The target is a DUF952 domain-containing protein.

Target sequence: MSASEIYKIINKDEWAAAEAAGVFKGASIDLTDGYIHFSTPAQAPETAALHFTGQEGLLLVSVSTDALGDALKWEASRGGDLFPHLYAPLEMSHVTRVDDLPVGTDGKHLFPAHVAAVGESS

Starting nanobody, numbered sequentially along the chain: QVQLVESGGGLVQAGGSLRLSCAASGYTDSILTIGWFRQAPGKEREGVAAMMTIGDMTLYADSVKGRFTISRDKGKNTVYLQMDSLKPEDTATYYCAAKSEIGLVVQEKQWGQGTQVTVSS

In silico complex, binder last:
Amino acid sequence: MSASEIYKIINKDEWAAAEAAGVFKGASIDLTDGYIHFSTPAQAPETAALHFTGQEGLLLVSVSTDALGDALKWEASRGGDLFPHLYAPLEMSHVTRVDDLPVGTDGKHLFPAHVAAVGESS
Amino acid sequence: QVQLVESGGGLVQAGGSLRLSCAASGYTDSILTIGWFRQAPGKEREGVAAMMTIGDMTLYADSVKGRFTISRDKGKNTVYLQMDSLKPEDTATYYCAAKSEIGLVVQEKQWGQGTQVTVSS
Repeated sequence: MSASEIYKIINKDEWAAAEAAGVFKGASIDLTDGYIHFSTPAQAPETAALHFTGQEGLLLVSVSTDALGDALKWEASRGGDLFPHLYAPLEMSHVTRVDDLPVGTDGKHLFPAHVAAVGESS
Repeated sequence: QVQLVESGGGLVQAGGSLRLSCAASGYTDSILTIGWFRQAPGKEREGVAAMMTIGDMTLYADSVKGRFTISRDKGKNTVYLQMDSLKPEDTATYYCAAKSEIGLVVQEKQWGQGTQVTVSS
């Protein structure tokens, strides 16, 4: 199983700080596990539901897996599926796009259409 | 495998400082991440500071930013936690932990036995 793009869900203020610094060095949750958490296209909606339900002000940051090299590891996690974990800082040059991740009326986040298309093209 | 031994804990008054050491031995070139966790009685173990070996980056818990500094020896065999401006809330058992990669497979986290830090008011 592989994905050509992976996603980070992050607060706008936190991402703005990373952009100003030129590098994202992880969120508080990333400290506990010792790597930067990402999700595949298939995993991202569940990640939002489990950890971000109802939260506004979120972004979906897209990163190409090819840009990350050997620092990107695929490890079994919740439910036994492989999740992409980055054992290095995320450089802004590796980011392919950033989209708003708004909250819908049911409290679930509304994912951009290209997320589904990327998951199918592989 | 990596083996981790902590030292430097003790009793200190609030406002004081301690420096913890974590001596790593064995398969140390395989370490991806090394850092410090702590656990106070009745609380869950929490991350304090971590260092990734790729990119030389550090992460800190918000509760310790500006007071604690993680660093390592140039030989990468010893990692330190300098703890300044200590508060009674910092009282805990402090554990060194590392994640390693063997044959492109990331291993489960390895833990030291812990060292006690007690901060009196």

Nothing here has been measured: every structure and every effect on binding is a computed prediction.

## Variant 1: positions 52 and 106

Q: What do the nanobody swaps M52L and V106K do to binding?

A: They are predicted to impair it badly, and the starting design stays. The variant finds no reliable pose. Originally, M52 in CDR2 packs on target Y35, Y87 and A88, while V106 in CDR3 rests on target K73 and E75. Branched leucine may fit less well than flexible methionine, or the new lysine may repel target K73.

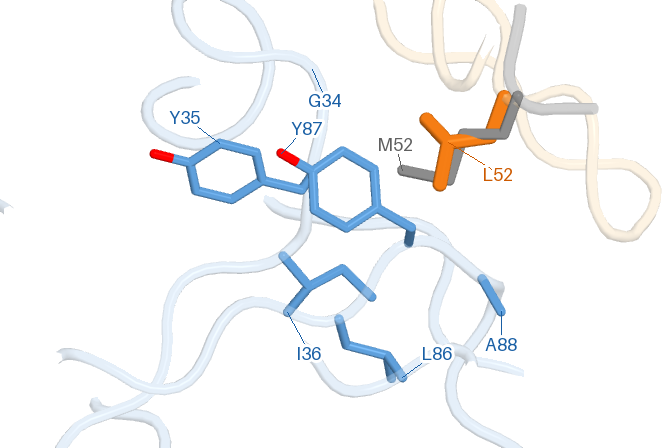
M52L near target Y35, Y87 and A88, with the old side chain gray, the new one orange and target residues blue. These views use one predicted model apiece and draw its polar contacts as dashes; the description keeps to bonds found in a majority of the models.

## Variant 2: positions 55 and 109

Q: Are G55R and K109W an upgrade or a downgrade?

A: A predicted upgrade, and both carry forward. In CDR2, R55 packs on target P89, which glycine only grazed. In CDR3, W109 keeps lysine's hydrogen bond to the target T32 backbone and adds packing on target D33 and G34. Meanwhile, binder K99 trades its bonds to target E75 and Y87 for one to the D33 backbone. The extra packing may explain the gain, though neither swap is tested alone.

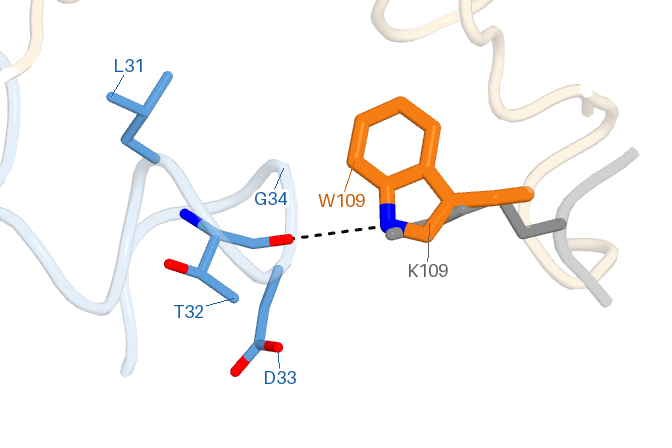
K109W beside target T32, D33 and G34.

## Variant 3: positions 54, 59 and 109

Q: Which way does binding move with I54Y, L59A and W109S?

A: Sharply downward in the prediction, with no trustworthy pose, so variant 2 stays. There, CDR2's I54 packs on target A71 and Y87, and its L59 on target K25, D30 and L31. Alanine and serine probably give up much of the surface that L59 and W109 cover, while tyrosine may crowd position 54.

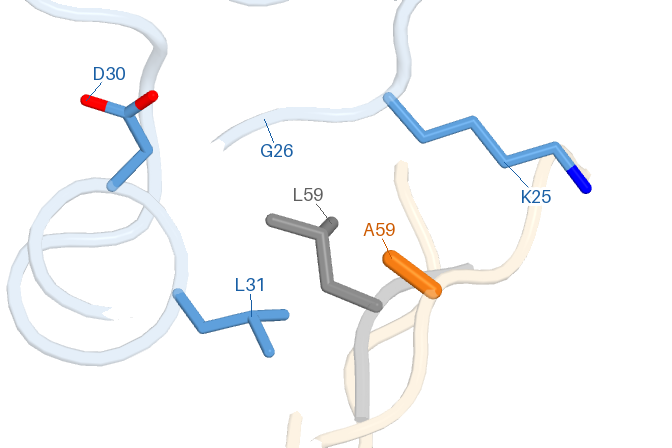
L59A beside target K25, D30 and L31.

## Variant 4: positions 32, 54 and 59

Q: Which should bind more strongly, the best design so far or a variant with L32I, I54G and L59F?

A: The best design so far, by a wide predicted margin. The model cannot place the variant with confidence. Isoleucine reshapes the CDR1 side chain lying on target Y87, glycine removes the one on target A71, and phenylalanine adds a rigid ring near target K25 and L31. Any of these could spoil the fit.

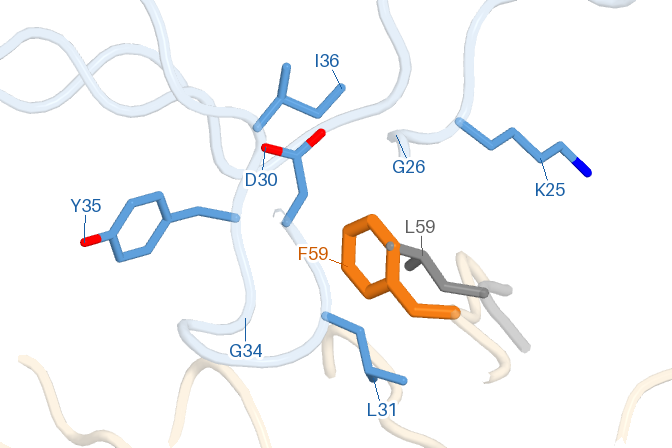
L59F near target K25, D30 and L31.

## Variant 5: positions 55 and 59

Q: Do R55E and L59P enhance affinity, reduce it or leave it unchanged?

A: They greatly reduce predicted affinity and are dropped. No dependable pose emerges. Glutamate reverses the charge of the residue packing on target P89, not far from the acidic target E91. Proline lacks a backbone NH and may distort the stretch of CDR2 facing target K25.

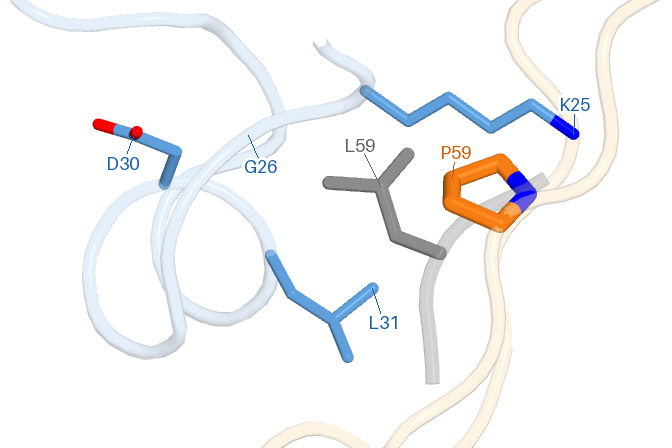
L59P beside target K25, D30 and L31.

## Variant 6: positions 54 and 58

Q: Briefly, how do I54R and T58N affect binding?

A: They impair it in the model, so variant 2 remains the best design so far. Isoleucine's packing on target A71 and Y87 gives way to an arginine close to target K73, putting positive charges side by side. Binder residue 58 only brushes target K25 either way, so repulsion is the likelier explanation.

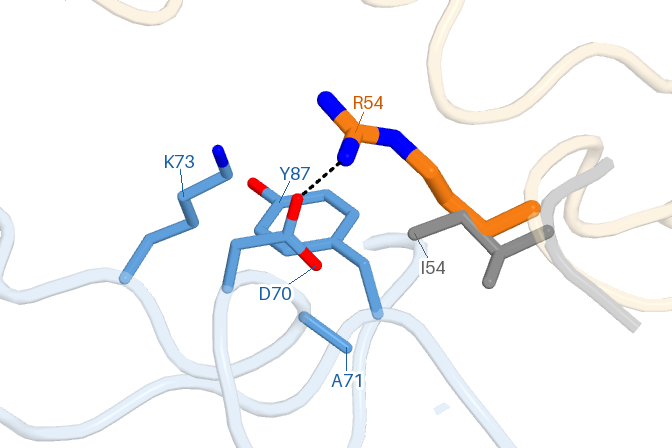
I54R near target A71, K73 and Y87.

## Variant 7: positions 59, 99 and 100

Q: Is the variant with L59N, K99H and S100A an upgrade or a downgrade?

A: An upgrade by prediction, and all three swaps are kept. Where leucine only packed, N59 hydrogen-bonds to the backbone of target K25 and G26 while still leaning on K25. A small amide suits such exposed loop backbone.

In CDR3, H99 retains the bond to the target D33 backbone and adds packing on target G34 and Y87. Binder residue 100 has no steady contact before or after, and binder R55 gains a salt bridge to target E91. Positions 59 and 99 are plausible sources of the gain, but their shares are unknown.

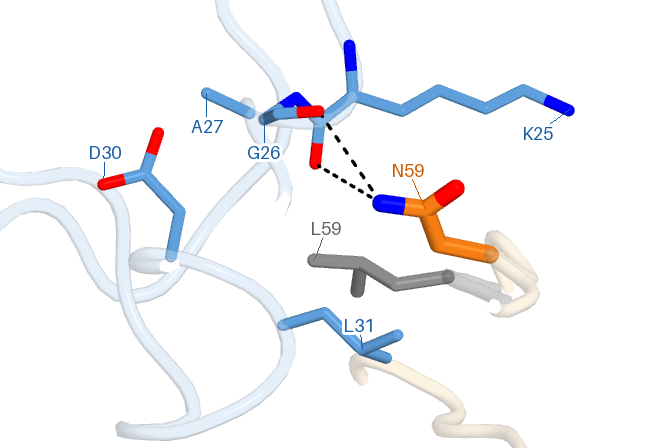
L59N beside target K25, G26, D30 and L31.

## Variant 8: positions 54, 59 and 106

Q: In which direction do I54T, N59R and V106W push binding?

A: Steeply down, according to the model, which finds no convincing pose. Variant 7 stays. Threonine makes the contact with target A88 more polar, and arginine replaces the compact amide with a long, positive side chain beside target K25. Tryptophan may also be too large for valine's spot on target K73 and Y87.

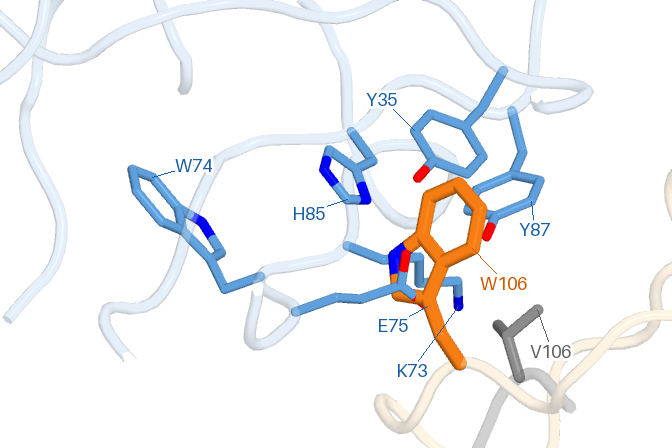
V106W near target K73, E75 and Y87, with the variant laid onto the earlier design's pose.

## Variant 9: positions 32 and 54

Q: How does a variant with L32I and I54L rank against the best design so far?

A: The best design so far is predicted to bind far more strongly. I32 keeps leucine's contact with target Y87 and adds K73, while binder residue 54 shifts from target A88 to A71. Elsewhere, the binder gains some packing but loses the R55 salt bridge, M52's contact with target P89 and H99's with target G34. These mixed changes do not readily explain so large a drop.

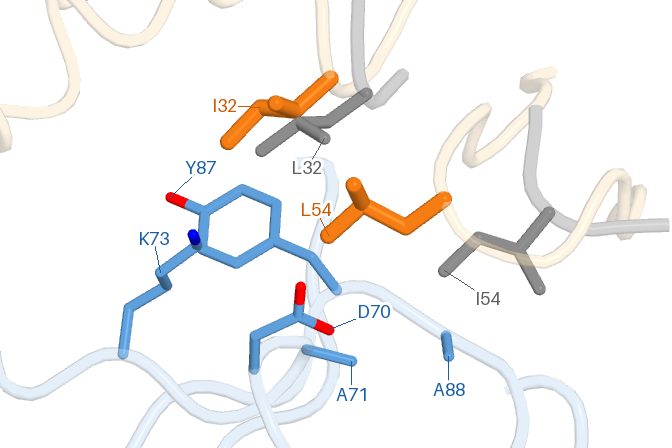
I54L and L32I near target A71, K73, Y87 and A88.

## Variant 10: positions 59 and 106

Q: Are N59Q and V106I affinity-enhancing, affinity-reducing or neutral?

A: Affinity-reducing in the prediction, so neither is kept. The longer glutamine bonds to the backbone of target G26 and A27 instead of K25 and G26. I106 adds target E75 to valine's contacts, while binder M52 loses target P89. Slightly longer side chains may nudge the interface out of position.

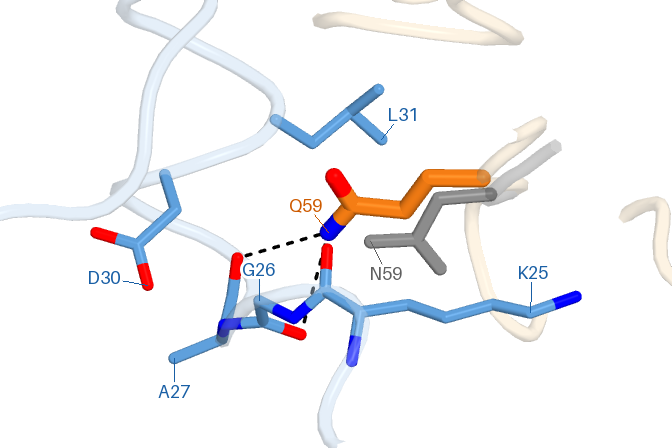
N59Q beside target K25, G26, A27 and L31.

## Variant 11: positions 33, 101 and 109

Q: What happens to binding with T33I, E101N and W109M?

A: It is predicted to suffer heavily, with no credible pose, and variant 7 stays. There, CDR1's T33 packs on target G34 and bonds to its backbone, and CDR3's E101 forms a salt bridge with target K73. The swaps remove T33's hydroxyl, E101's charge and W109's ring together, so the loss cannot be pinned on one.

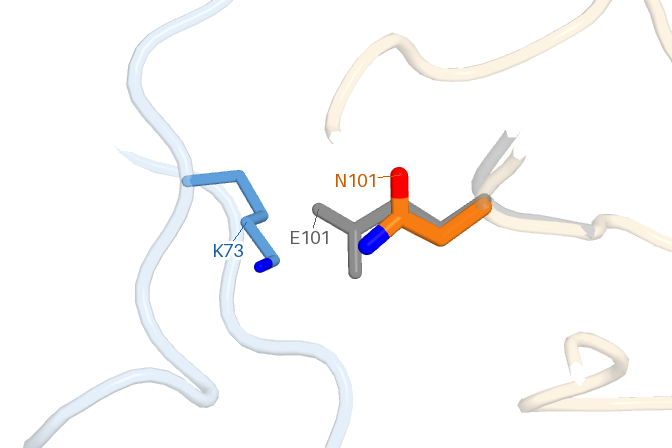
E101N beside target K73, with the variant laid onto the earlier design's pose.

## Variant 12: positions 33 and 57

Q: Do T33N and M57I make an upgrade or a downgrade?

A: A large predicted downgrade, and both are discarded. N33 preserves threonine's contacts with target G34. In CDR2, I57 still packs on target K25 and P89 but loses methionine's contact with V23, and binder M52 leaves target Y35. Isoleucine's shorter reach may matter, though the contacts only partly account for the drop.

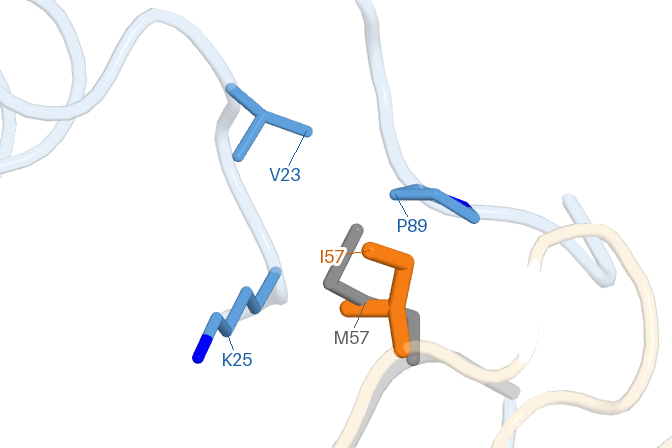
M57I beside target V23, K25 and P89.

## Variant 13: positions 54 and 55

Q: Where does binding go with I54V and R55T?

A: Upward in the prediction, making this the best design so far. Binder residue 54 goes from packing on target A88 to skimming Y87. Residue 55 gives up its salt bridge with target E91 and only grazes P89. The contacts do not explain the gain; perhaps smaller side chains let CDR2 settle more comfortably.

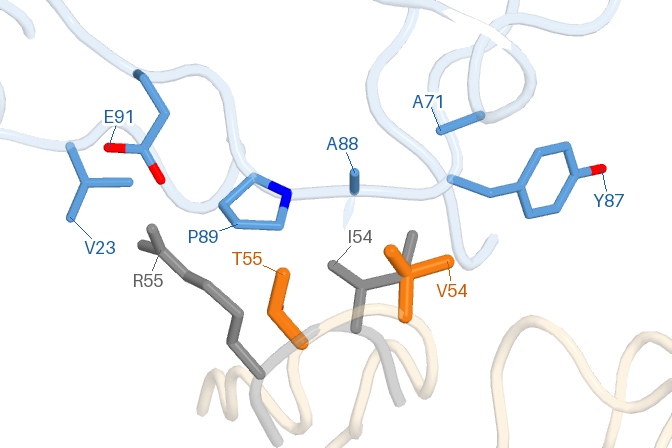
I54V and R55T near target Y87, A88, P89 and E91.

## Variant 14: positions 59 and 99

Q: Which is the stronger binder, the best design so far or a variant with N59D and H99F?

A: The best design so far is expected to be much stronger, and the variant's placement is uncertain. N59 bonds to the target K25 backbone, and H99 to the target D33 backbone. Aspartate and phenylalanine are broadly similar in shape to the residues they replace, but neither side chain normally donates a hydrogen bond, which may be the problem.

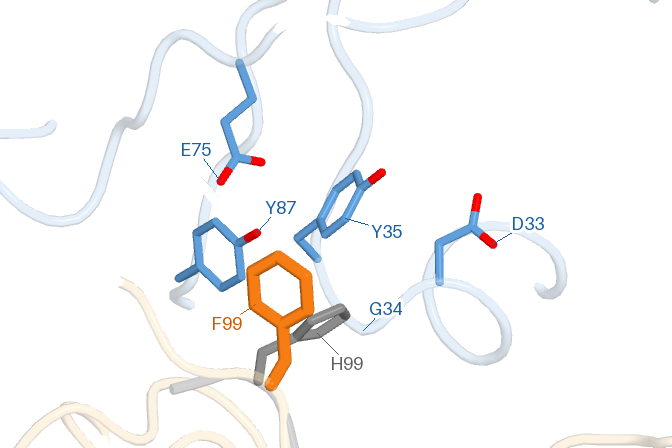
H99F near target D33, G34 and Y87, with the variant laid onto the earlier design's pose.

## Variant 15: positions 50, 54 and 101

Q: Do A50V, V54I and E101R raise affinity, lower it or leave it flat?

A: They lower predicted affinity greatly, leaving no reliable pose, so variant 13 stays. Valine enlarges a CDR2 residue that only brushes target L31, and isoleucine at 54 was tolerated earlier. E101R is the clearest suspect, since it replaces the salt bridge partner of target K73 with a like charge.

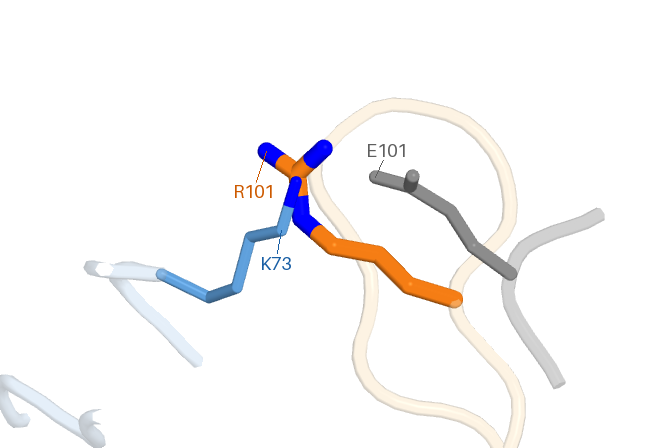
E101R beside target K73, with the variant laid onto the earlier design's pose.

## Variant 16: positions 52 and 57

Q: In short, what do M52N and M57F mean for binding?

A: A severe predicted loss, with no settled pose, and neither is kept. Binder M52 packs on target Y35, Y87, A88 and P89, and binder M57 on target V23, K25 and P89. Asparagine is probably too short and polar for this largely nonpolar patch, and phenylalanine may be too rigid.

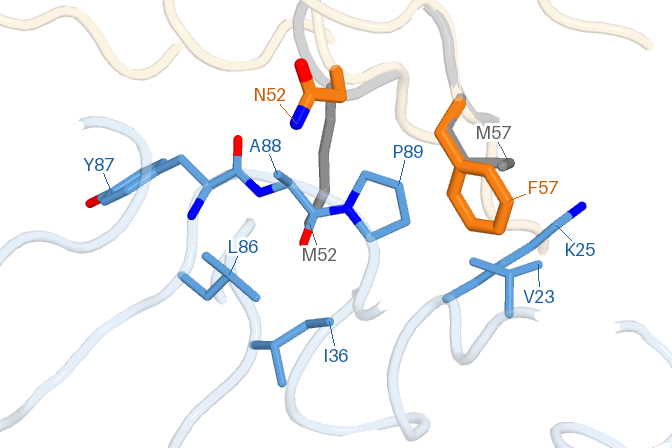
M52N and M57F near target V23, K25, Y87, A88 and P89, with the variant laid onto the earlier design's pose.

## Variant 17: positions 32 and 99

Q: Are L32Y and H99K an upgrade or a downgrade?

A: A steep downgrade in the model, which cannot dock the variant convincingly. Both swaps are dropped. L32 and H99 each pack on target Y87, so a bulky tyrosine may crowd the spot while lysine gives up histidine's ring. Earlier designs held a pose with K99, which casts some suspicion on L32Y.

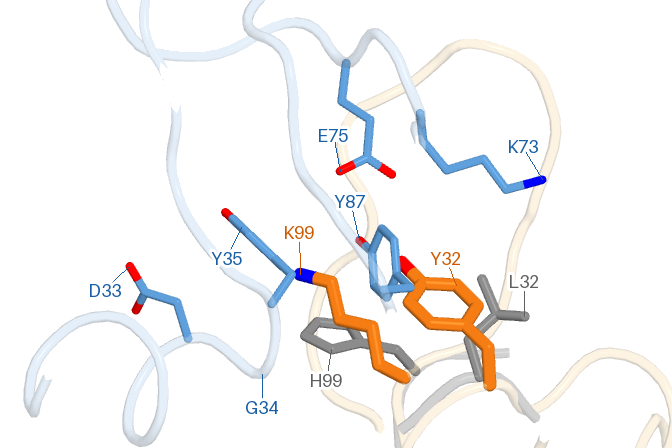
H99K and L32Y near target D33, G34 and Y87, with the variant laid onto the earlier design's pose.

## What this target wants

Variant 13 is the best design overall. It carries I54V, G55T, L59N, K99H, S100A and K109W, has a confidently modelled interface, and is predicted to bind far better than the starting nanobody.

Final sequence: QVQLVESGGGLVQAGGSLRLSCAASGYTDSILTIGWFRQAPGKEREGVAAMMTVTDMTNYADSVKGRFTISRDKGKNTVYLQMDSLKPEDTATYYCAAHAEIGLVVQEWQWGQGTQVTVSS

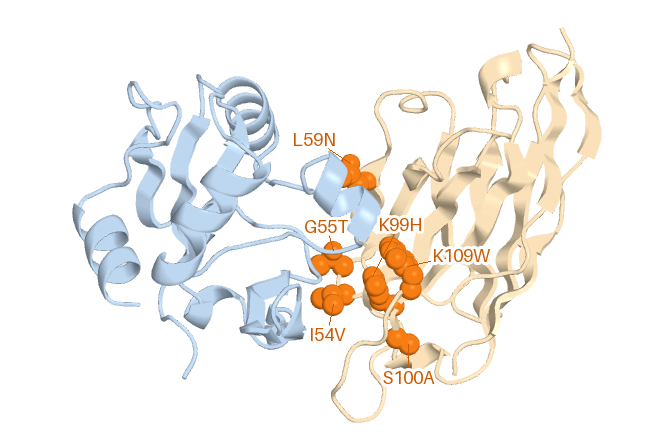
The final complex, with the target pale blue, the binder pale orange and side chains that differ from the start as orange spheres.

The predictions favor flexible, nonpolar methionines at binder positions 52 and 57, covering target Y35, V23 and the Y87 to P89 stretch. Binder L32 and V106 add modestly sized hydrophobic side chains against target Y87, and framework F37 packs on target T32.

They also favor hydrogen bonds to the target's backbone: a short amide at binder 59 for K25, threonine at 33 for G34, and rings that both bond and pack at 99 and 109, where histidine and tryptophan meet the T32 to G34 stretch. Target K73 is best met by an acid at binder 101, while positions 54 and 55 do well with small side chains.

The predictions argue against positive charge near target K73, extra bulk at binder 32, 54 or 106, loss of the hydrogen bond donors, and replacement of either methionine. Because every variant combines swaps, these preferences are inferences, and none of the positions is tested alone.